# A nanobody on the helix and strand of a DUF960 protein

The surface this nanobody covers, on a DUF960 domain-containing protein from Neobacillus, combines an acidic helix face, a neighbouring β-strand and loops bearing prolines. All structures here are computed, and every change in binding is a prediction, not a measurement.

Target: MFEKEKNRFVTRSVDSEVPIEIQVLIWDFIDELKEKRQSEMDYLQVFQLTIQDGVQVIINTQEEPLKEDCIKVTVPKNKMLSTRIWVMDDGNYSTMLFPSDY

Starting nanobody: QVQLVESGGGLVQAGGSLRLSCAASGSYFSSYDRGWYRQAPGKQRDFLAVINLFGEPEYADSVKGRFTISRDNAKNTAYLQMNSLKVEDTAVYYCAADRYTSTNTIYWGQGTQVTVSS

Structure prediction before any mutation:
């Protein structure tokens, strides 16, 4: 699930609106979560991006089993995001998308 | 877990240059701030430089203009280019990787010795 290689995609909307550095960050966070959660990794990973005290906060959640993890990263002010991003695995491919892309 | 290994330290004449490298193992370092610190005998560990995931550096005043931090995420490596070295730059140099988590953990390397002779 969520294989690194050629099986990772982003929607056109995500590619145009999310800085490439943040896209890479989310994929790296997925890789970390895969190692931590192993067989408990859910097919839908939710990332809530918020700005708290001038810092980019990214909160990951999944529903089954319920899990939450959080990172904080330094991002230039003009590139910080307040949005929700999904990463979904369909068995063959993983796609990074906005909920509105679904 | 995260493992950081410094290299490139050694003996150098005053006025000379060295390039330190900090190779990281672990698949998740592109989202970390990468930093350099140093500690002279009997002194506190001093901040030198940090570079964020976007490649934006910040420097301590004491090294600004002489030291340059950079990173290569494809090689999972951070660098410190040190020019115009002075005897007072003699110290053990440590690299660091930092990303705020719920536990707020900083990862440190073991250090590499830099000795500047007059």
């Amino acid at each position: 699930m969520f294989e690194k290689e050629k099986n990772r995609f982003v929607t056109r909307s995500v590619d145009s609106e999310v800085p490439i550095e943040i896209q890479v960050l989310i994929w790296d966070f997925i890789d970390e979560l895969k190692e931590k959660r192993q067989s408990e990794m859910d097919y839908l990973q939710v990332f809530q991006l918020t700005i708290q005290d001038g810092v980019q906060v990214i909160i990951n959640t999944q529903e089954e089993p319920l899990k939450e993890d959080c990172i904080k990263v330094t991002v230039p002010k003009n590139k910080m995001l307040s949005t929700r991003i999904w990463v979904m695995d369909d068995g063959n491919y993983s796609t990074m998308l906005f909920p509105s892309d679904y | 877990q995260v493992q950081l290994v410094e290299s490139g330290g050694g003996l150098v004449q005053a006025g000379g240059s060295l390039r330190l490298s900090c190779a990281a193992s672990g698949s998740y370092f592109s989202s970390y701030d990468r930093g350099w610190y140093r500690q002279a005998p009997g002194k506190q560990r001093d901040f030198l430089a940090v570079i964020n995931l976007f490649g934006e550096p910040e420097y301590a005043d004491s090294v600004k203009g002489r030291f340059t931090i950079s990173r290569d995420n494809a090689k999972n490596t951070a660098y410190l280019q040190m020019n115009s070295l002075k005897v007072e730059d003699t110290a053990v140099y440590y690299c660091a990787a930092d990303r705020y988590t719920s536990t707020n953990t900083i990862y440190w390397g073991q250090g590499t010795q830099v000795t500047v002779s007059s």

Residues are numbered sequentially along each chain, without an antibody numbering scheme. Substitutions are always in the nanobody, and each mutant is made from and compared with the incumbent, the best design so far.

## The proline patch and the acidic helix

The first mutant, Y28K+F54Y, comes out behind in the prediction. In the starting binder, Y28 of CDR1 lies against target D28, D31, E32 and E35, hydrogen bonding to E35 and the D31 backbone. F54 of CDR2 sits among target P19, E21, I22, V75, P76 and K79. The mutant has no reliable pose, so either the lost ring at 28 or the added hydroxyl at 54 could be responsible.

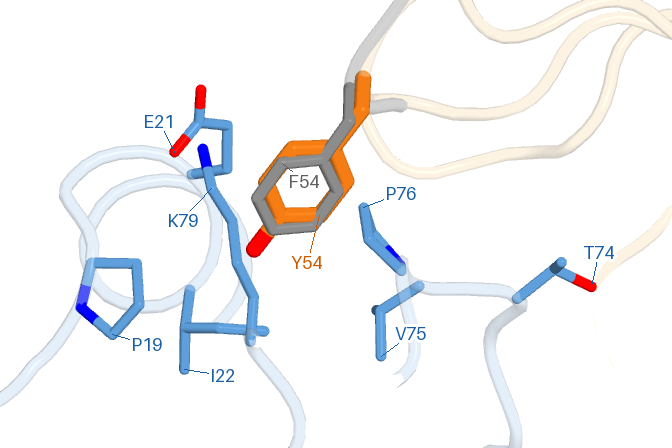
F54Y beside target P19, I22, V75 and P76, with the old side chain gray, the new one orange and target residues blue. Each close-up shows one of several predicted models, with close polar atoms joined by dashes; the discussion ignores those that don't recur across predictions.

With F54L+T101A, predicted binding is greatly reduced, and the binder cannot be placed with confidence. Leucine keeps position 54 hydrophobic but lacks a flat ring to lay against the target's prolines. Binder T101 only grazes target C70 and I71, which makes the ring the likelier loss, though the pair does not prove it.

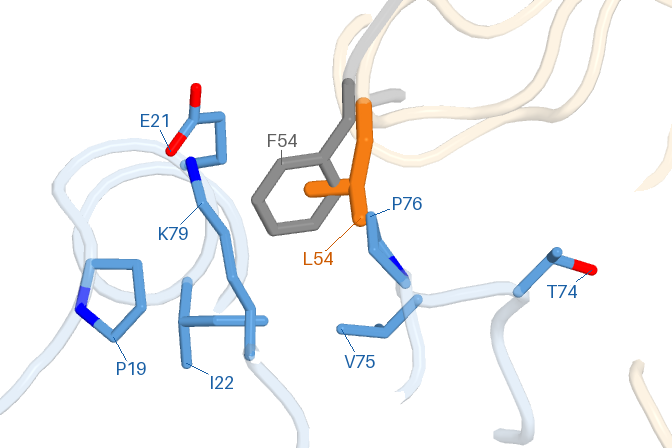
F54L, overlaid on the earlier pose, near target P19, I22, V75 and P76.

N52G+R99T falls far behind in the prediction. In the incumbent, N52 rests on target T74, while R99 of CDR3 forms a salt bridge with target E32 and packs against I71 and V73. Glycine has no side chain, and threonine has neither arginine's reach nor its charge. No dependable pose emerges to separate the effects.

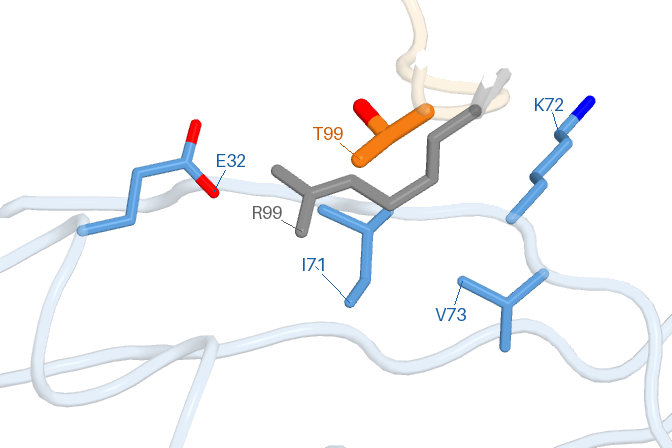
R99T with target E32, I71, K72 and V73.

S31Y+F54N also sharply reduces predicted binding and leaves the pose uncertain. Binder S31 is a small residue lying against target L25, where tyrosine may not fit. Meanwhile, asparagine at 54 offers a polar amide to a largely nonpolar patch. Either could unsettle the interface.

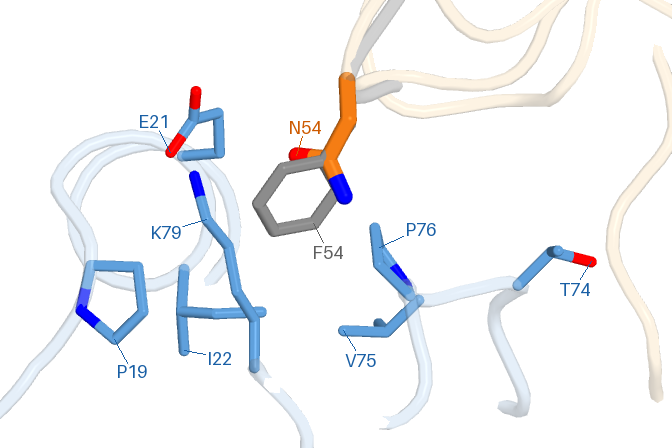
F54N, laid onto the earlier pose, among target P19, I22, V75 and P76.

For S31F+R99S, the prediction is again much poorer, with no trustworthy placement. Phenylalanine brings bulk to the binder's contact with target L25, and serine at 99 cannot form the salt bridge to target E32. Crowding and lost charge are both plausible causes.

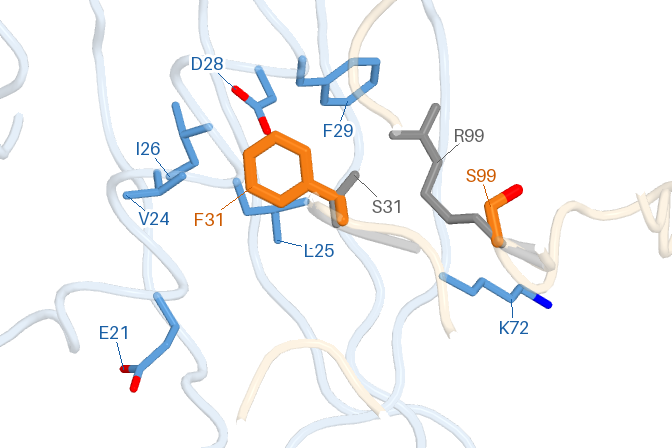
S31F+R99S, overlaid on the earlier pose, with target V24, L25, D28 and K72.

F54W, a single substitution, reduces predicted binding. Tryptophan preserves aromatic character, yet the model no longer settles on a pose. The site between target P19, I22, V75 and P76 therefore seems to select for size and shape, and the larger indole may fit it less well than a phenyl ring.

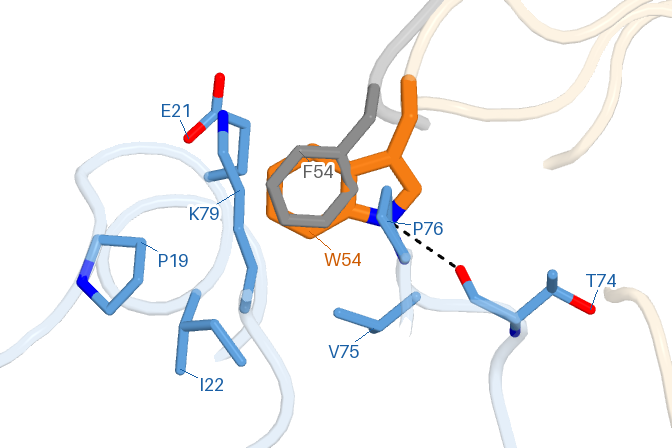
F54W among target P19, E21, I22, V75, P76 and K79.

## The strand edge and the adjoining loop

Y100V improves predicted binding and becomes the incumbent. Both tyrosine and valine at this CDR3 position pack against target K72 and make a backbone-to-backbone hydrogen bond with it, so the contacts do not explain the gain. One possibility is that β-branched valine favors the extended backbone needed to pair with a strand.

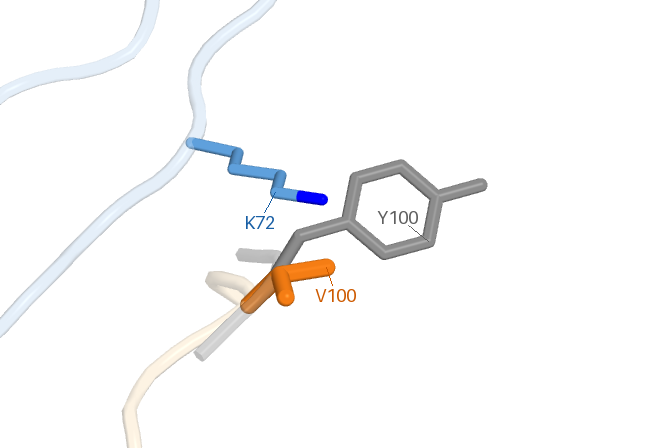
Y100V next to target K72.

Predicted binding drops steeply with R99N, and the pose becomes unreliable. Here the binder's arginine is the only residue changed. Asparagine can donate hydrogen bonds, but it is short and neutral. Position 99 appears to need a side chain that can lie along target I71 and V73 and still deliver a charge to E32.

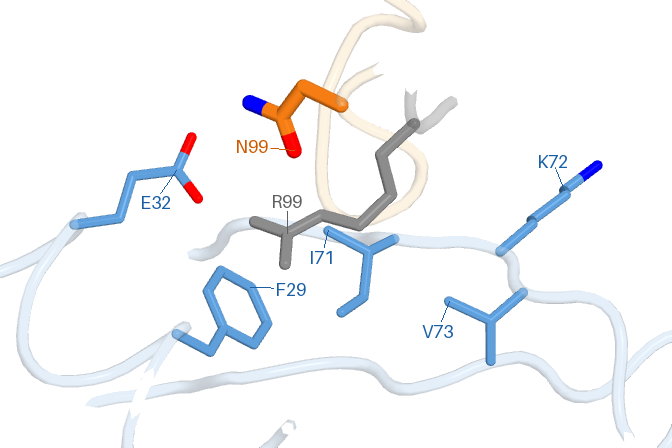
R99N, laid onto the earlier pose, with target E32, I71 and V73.

N52T+E56K comes out far behind in the prediction. Both positions face the same target loop, with binder N52 on T74 and binder E56 on P76. Threonine branches close to the backbone, and lysine reverses the charge at 56. Lacking a credible pose, the mutant does not reveal which matters.

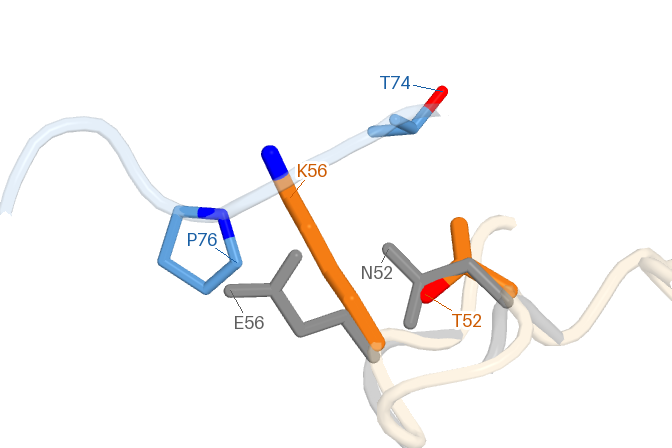
N52T+E56K, overlaid on the earlier pose, beside target T74 and P76.

## The helix face from E21 to E32

S30R+L53I comes out ahead in the prediction, and both substitutions are carried forward with V100. The incumbent's S30 only brushes target V24 and D28, whereas arginine packs on V24 and forms a salt bridge with D28. Binder position 53 rests on target E21 before and after. The new charge pair is an attractive explanation, but isoleucine may share the credit.

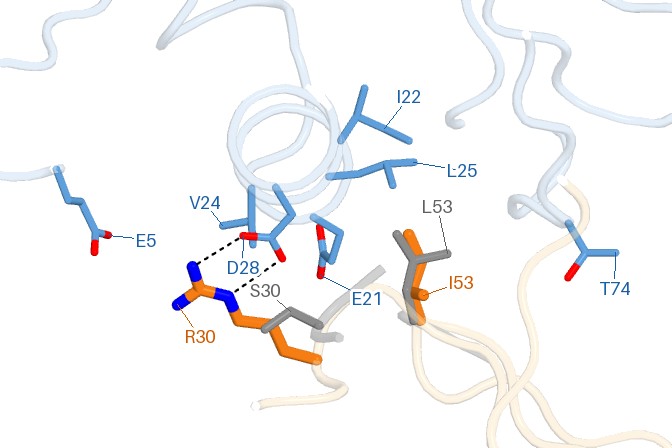
S30R+L53I with target E5, E21, V24, L25 and D28.

R99V cuts predicted binding heavily and gives no convincing pose. In this incumbent, R99 packs on target L25 as well as I71 and V73, and keeps its salt bridge to E32. Valine might seem suited to those nonpolar neighbours, but it is probably too short to reach them all, and it offers the glutamate nothing.

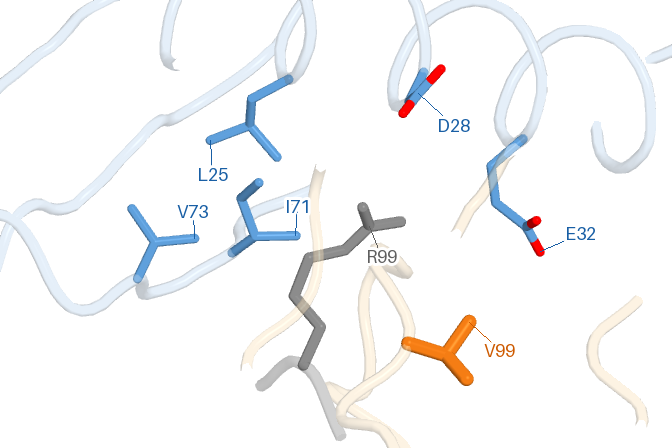
R99V near target L25, E32, I71 and V73.

With I53D+R99K, predicted binding is much reduced and the binder's placement is in doubt. Aspartate puts a negative charge where binder I53 packs on target E21, inviting repulsion. Lysine retains the charge at 99 but lacks arginine's broad guanidinium group. Because the two change together, this does not establish that lysine alone is unsuitable.

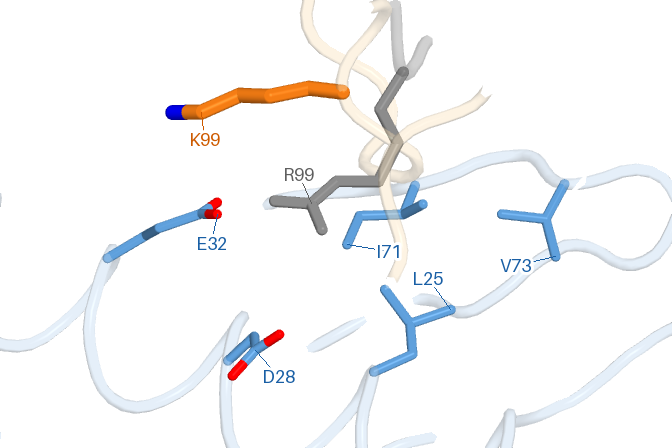
R99K, laid onto the earlier pose, with target L25, E32, I71 and V73.

R30V+S102G lands far behind in the prediction, although its contacts can be read. Valine at 30 gives up the salt bridge and scarcely meets target V24 and D28. Glycine at 102 loses serine's hydrogen bonds to target D69 and the C70 backbone, including a backbone-to-backbone bond. Binder R99 also leaves target L25. Binder Y28 gains contact with target D31, E32 and E35, apparently too little to offset losses on both helix and strand.

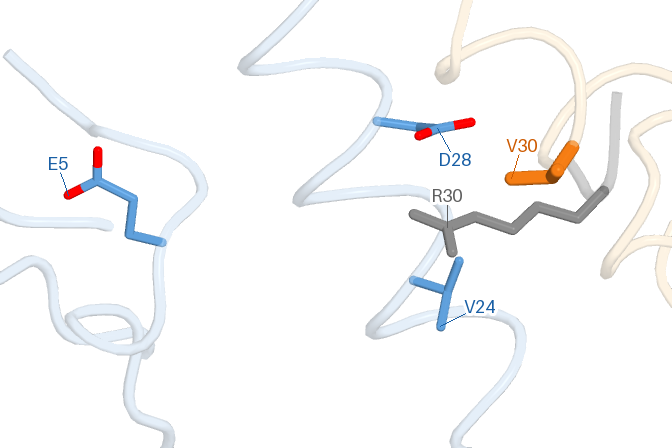
R30V with target E5, V24 and D28.

## The margins of the three binding loops

Y32L+E56R greatly reduces predicted binding, with no secure pose. Binder Y32 hardly touches target E32, though its ring might support CDR1 from within. Arginine replaces the binder glutamate that rests on target P76. This is another charge reversal at 56, possibly unwelcome with target K79 in the same region, but again it is not tested alone.

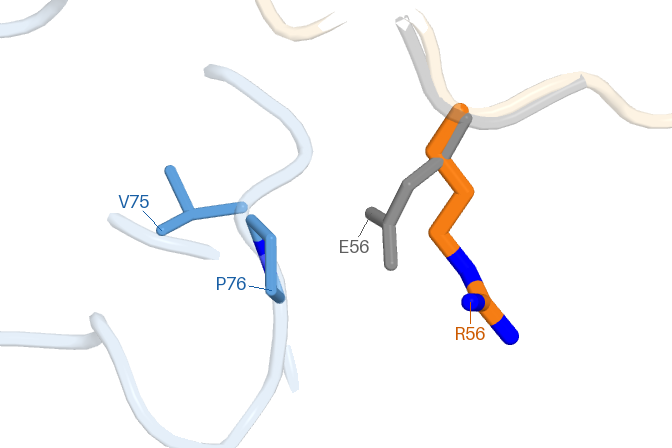
E56R, overlaid on the earlier pose, beside target V75 and P76.

The prediction puts V100L+T103A far behind. Leucine at 100 keeps both the packing and the backbone hydrogen bond with target K72. Alanine at 103 loses only a faint touch on target K36, and binder D33 gains a hydrogen bond to target T74. These contacts do not account for so large a drop. Both substitutions remove β-branching, so a change in CDR3's preferred shape is conceivable.

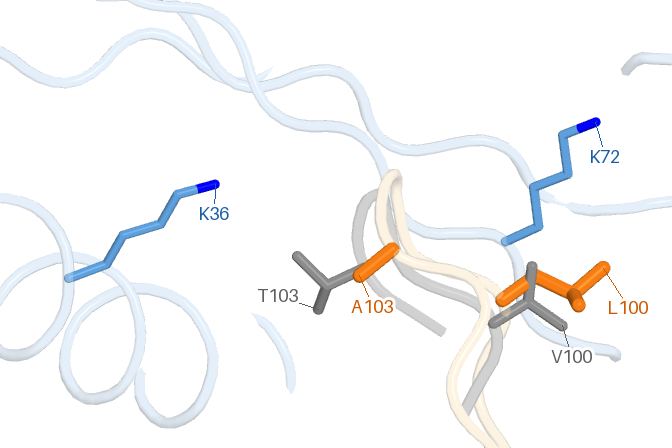
V100L+T103A with target K36 and K72.

R30L reduces predicted binding. Leucine packs on target V24 and D28 but cannot form the salt bridge, and binder R99 loses its contact with target L25. New contacts from binder S27 to target K4, and from binder Y28 to target D31 and E32, do not make up the difference. This single substitution suggests that arginine's charge contributes something packing alone does not.

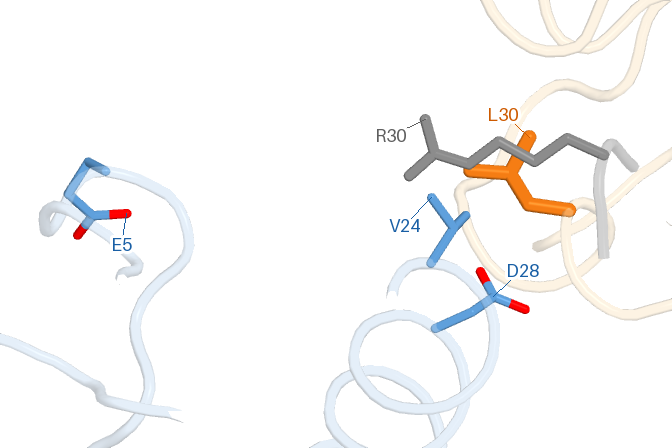
R30L beside target E5, V24 and D28.

Y32F+I53L comes out behind in the prediction. Phenylalanine at 32, like tyrosine, only skims target E32. Leucine at 53 keeps target E21 and adds L25, while binder S27 gains a hydrogen bond to target K4. However, binder R99 loses target L25, and binder S102 loses its backbone pairing with target C70. Gains in CDR1 and CDR2 may thus come at the expense of CDR3.

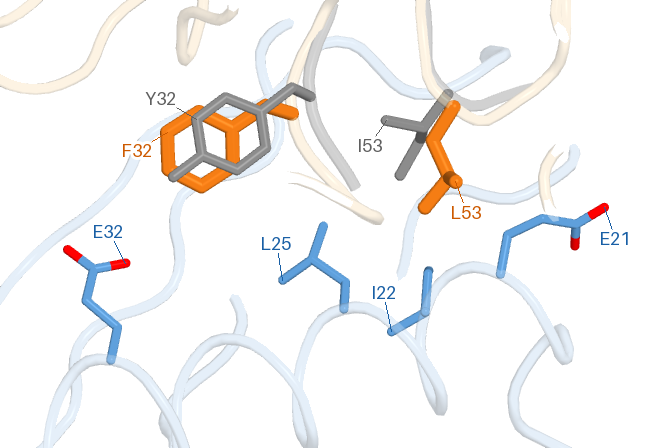
Y32F+I53L with target E21, I22, L25 and E32.

Predicted binding is improved by F29S+Y32F, which becomes the incumbent. Binder F29 has no steady target contact, and serine only just reaches target D28. Phenylalanine at 32 has no lasting contact either. The gains appear nearby: the backbone of binder S27 hydrogen bonds to target K4, and binder Y28 packs on target D28 and D31. CDR1 may be settling differently on the target. Since Y32F also occurs in the preceding mutant, it is no guarantee of a gain.

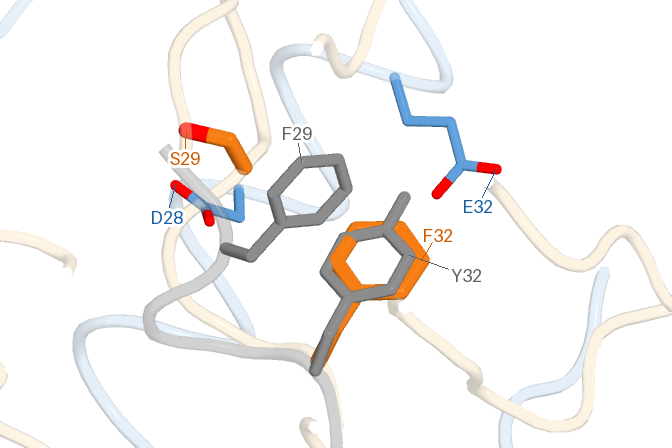
F29S+Y32F near target D28 and E32.

S31R+R99F sharply reduces predicted binding and yields no dependable pose. The incumbent's S31 nestles against target L25 and D28, hydrogen bonding to D28 through both side chain and backbone. Arginine complements that acid in charge but may be too large for the space. Phenylalanine at 99 could in principle pack on target L25 and I71, but it forfeits the salt bridge to E32.

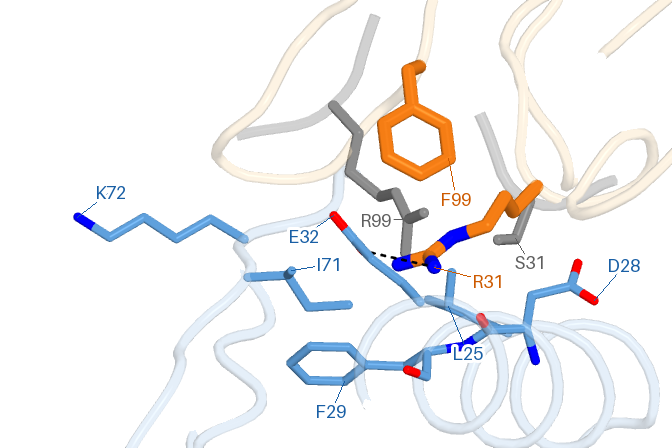
S31R+R99F, laid onto the earlier pose, with target L25, D28, E32 and I71.

## What the target wants

The best design overall carries F29S+S30R+Y32F+L53I+Y100V. Its predicted binding is much better than that of the starting nanobody, and its interface is modelled with confidence.

Final nanobody: QVQLVESGGGLVQAGGSLRLSCAASGSYSRSFDRGWYRQAPGKQRDFLAVINIFGEPEYADSVKGRFTISRDNAKNTAYLQMNSLKVEDTAVYYCAADRVTSTNTIYWGQGTQVTVSS

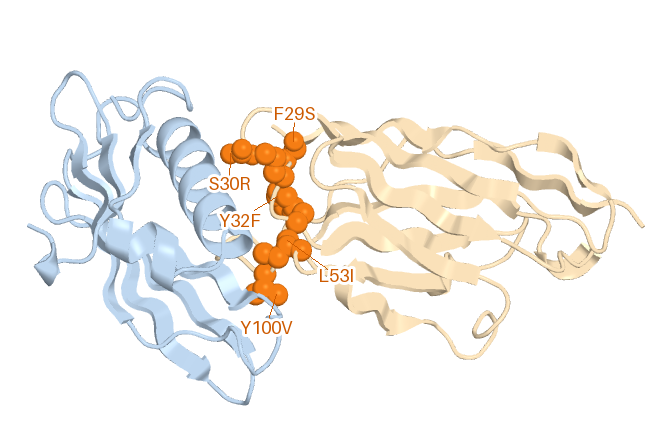
The final complex, with the target pale blue, the binder pale orange and side chains that differ from the start as orange spheres.

The predictions favor long, positive side chains at particular places along the acidic helix. Binder R99 pairs with target E32 while packing on L25 and I71, and every mutant replacing it falls far behind. Binder R30 lies on target V24 and forms salt bridges with D28 and E5, despite the like charge of target R8 nearby. Also in CDR1, Y28 spreads its ring over the helix and hydrogen bonds to target E35, and the small, polar S31 fits against target L25 and D28.

At the proline patch, the predictions favor phenylalanine at binder position 54. Beside it, the best design keeps I53 against target E21 and V73, N52 hydrogen bonded to the backbone of target T74, and E56 on target P76. Along the strand, valine is preferred to tyrosine at binder position 100, where the backbone pairs with target K72.

The changes to avoid, on these predictions, are short neutral residues at binder position 99, loss of the charge at 30 and a larger ring at 54. Bulk at 31, an acid at 53, a positive charge at 56 and glycine at 102 are also suspect, although each appears only alongside another substitution.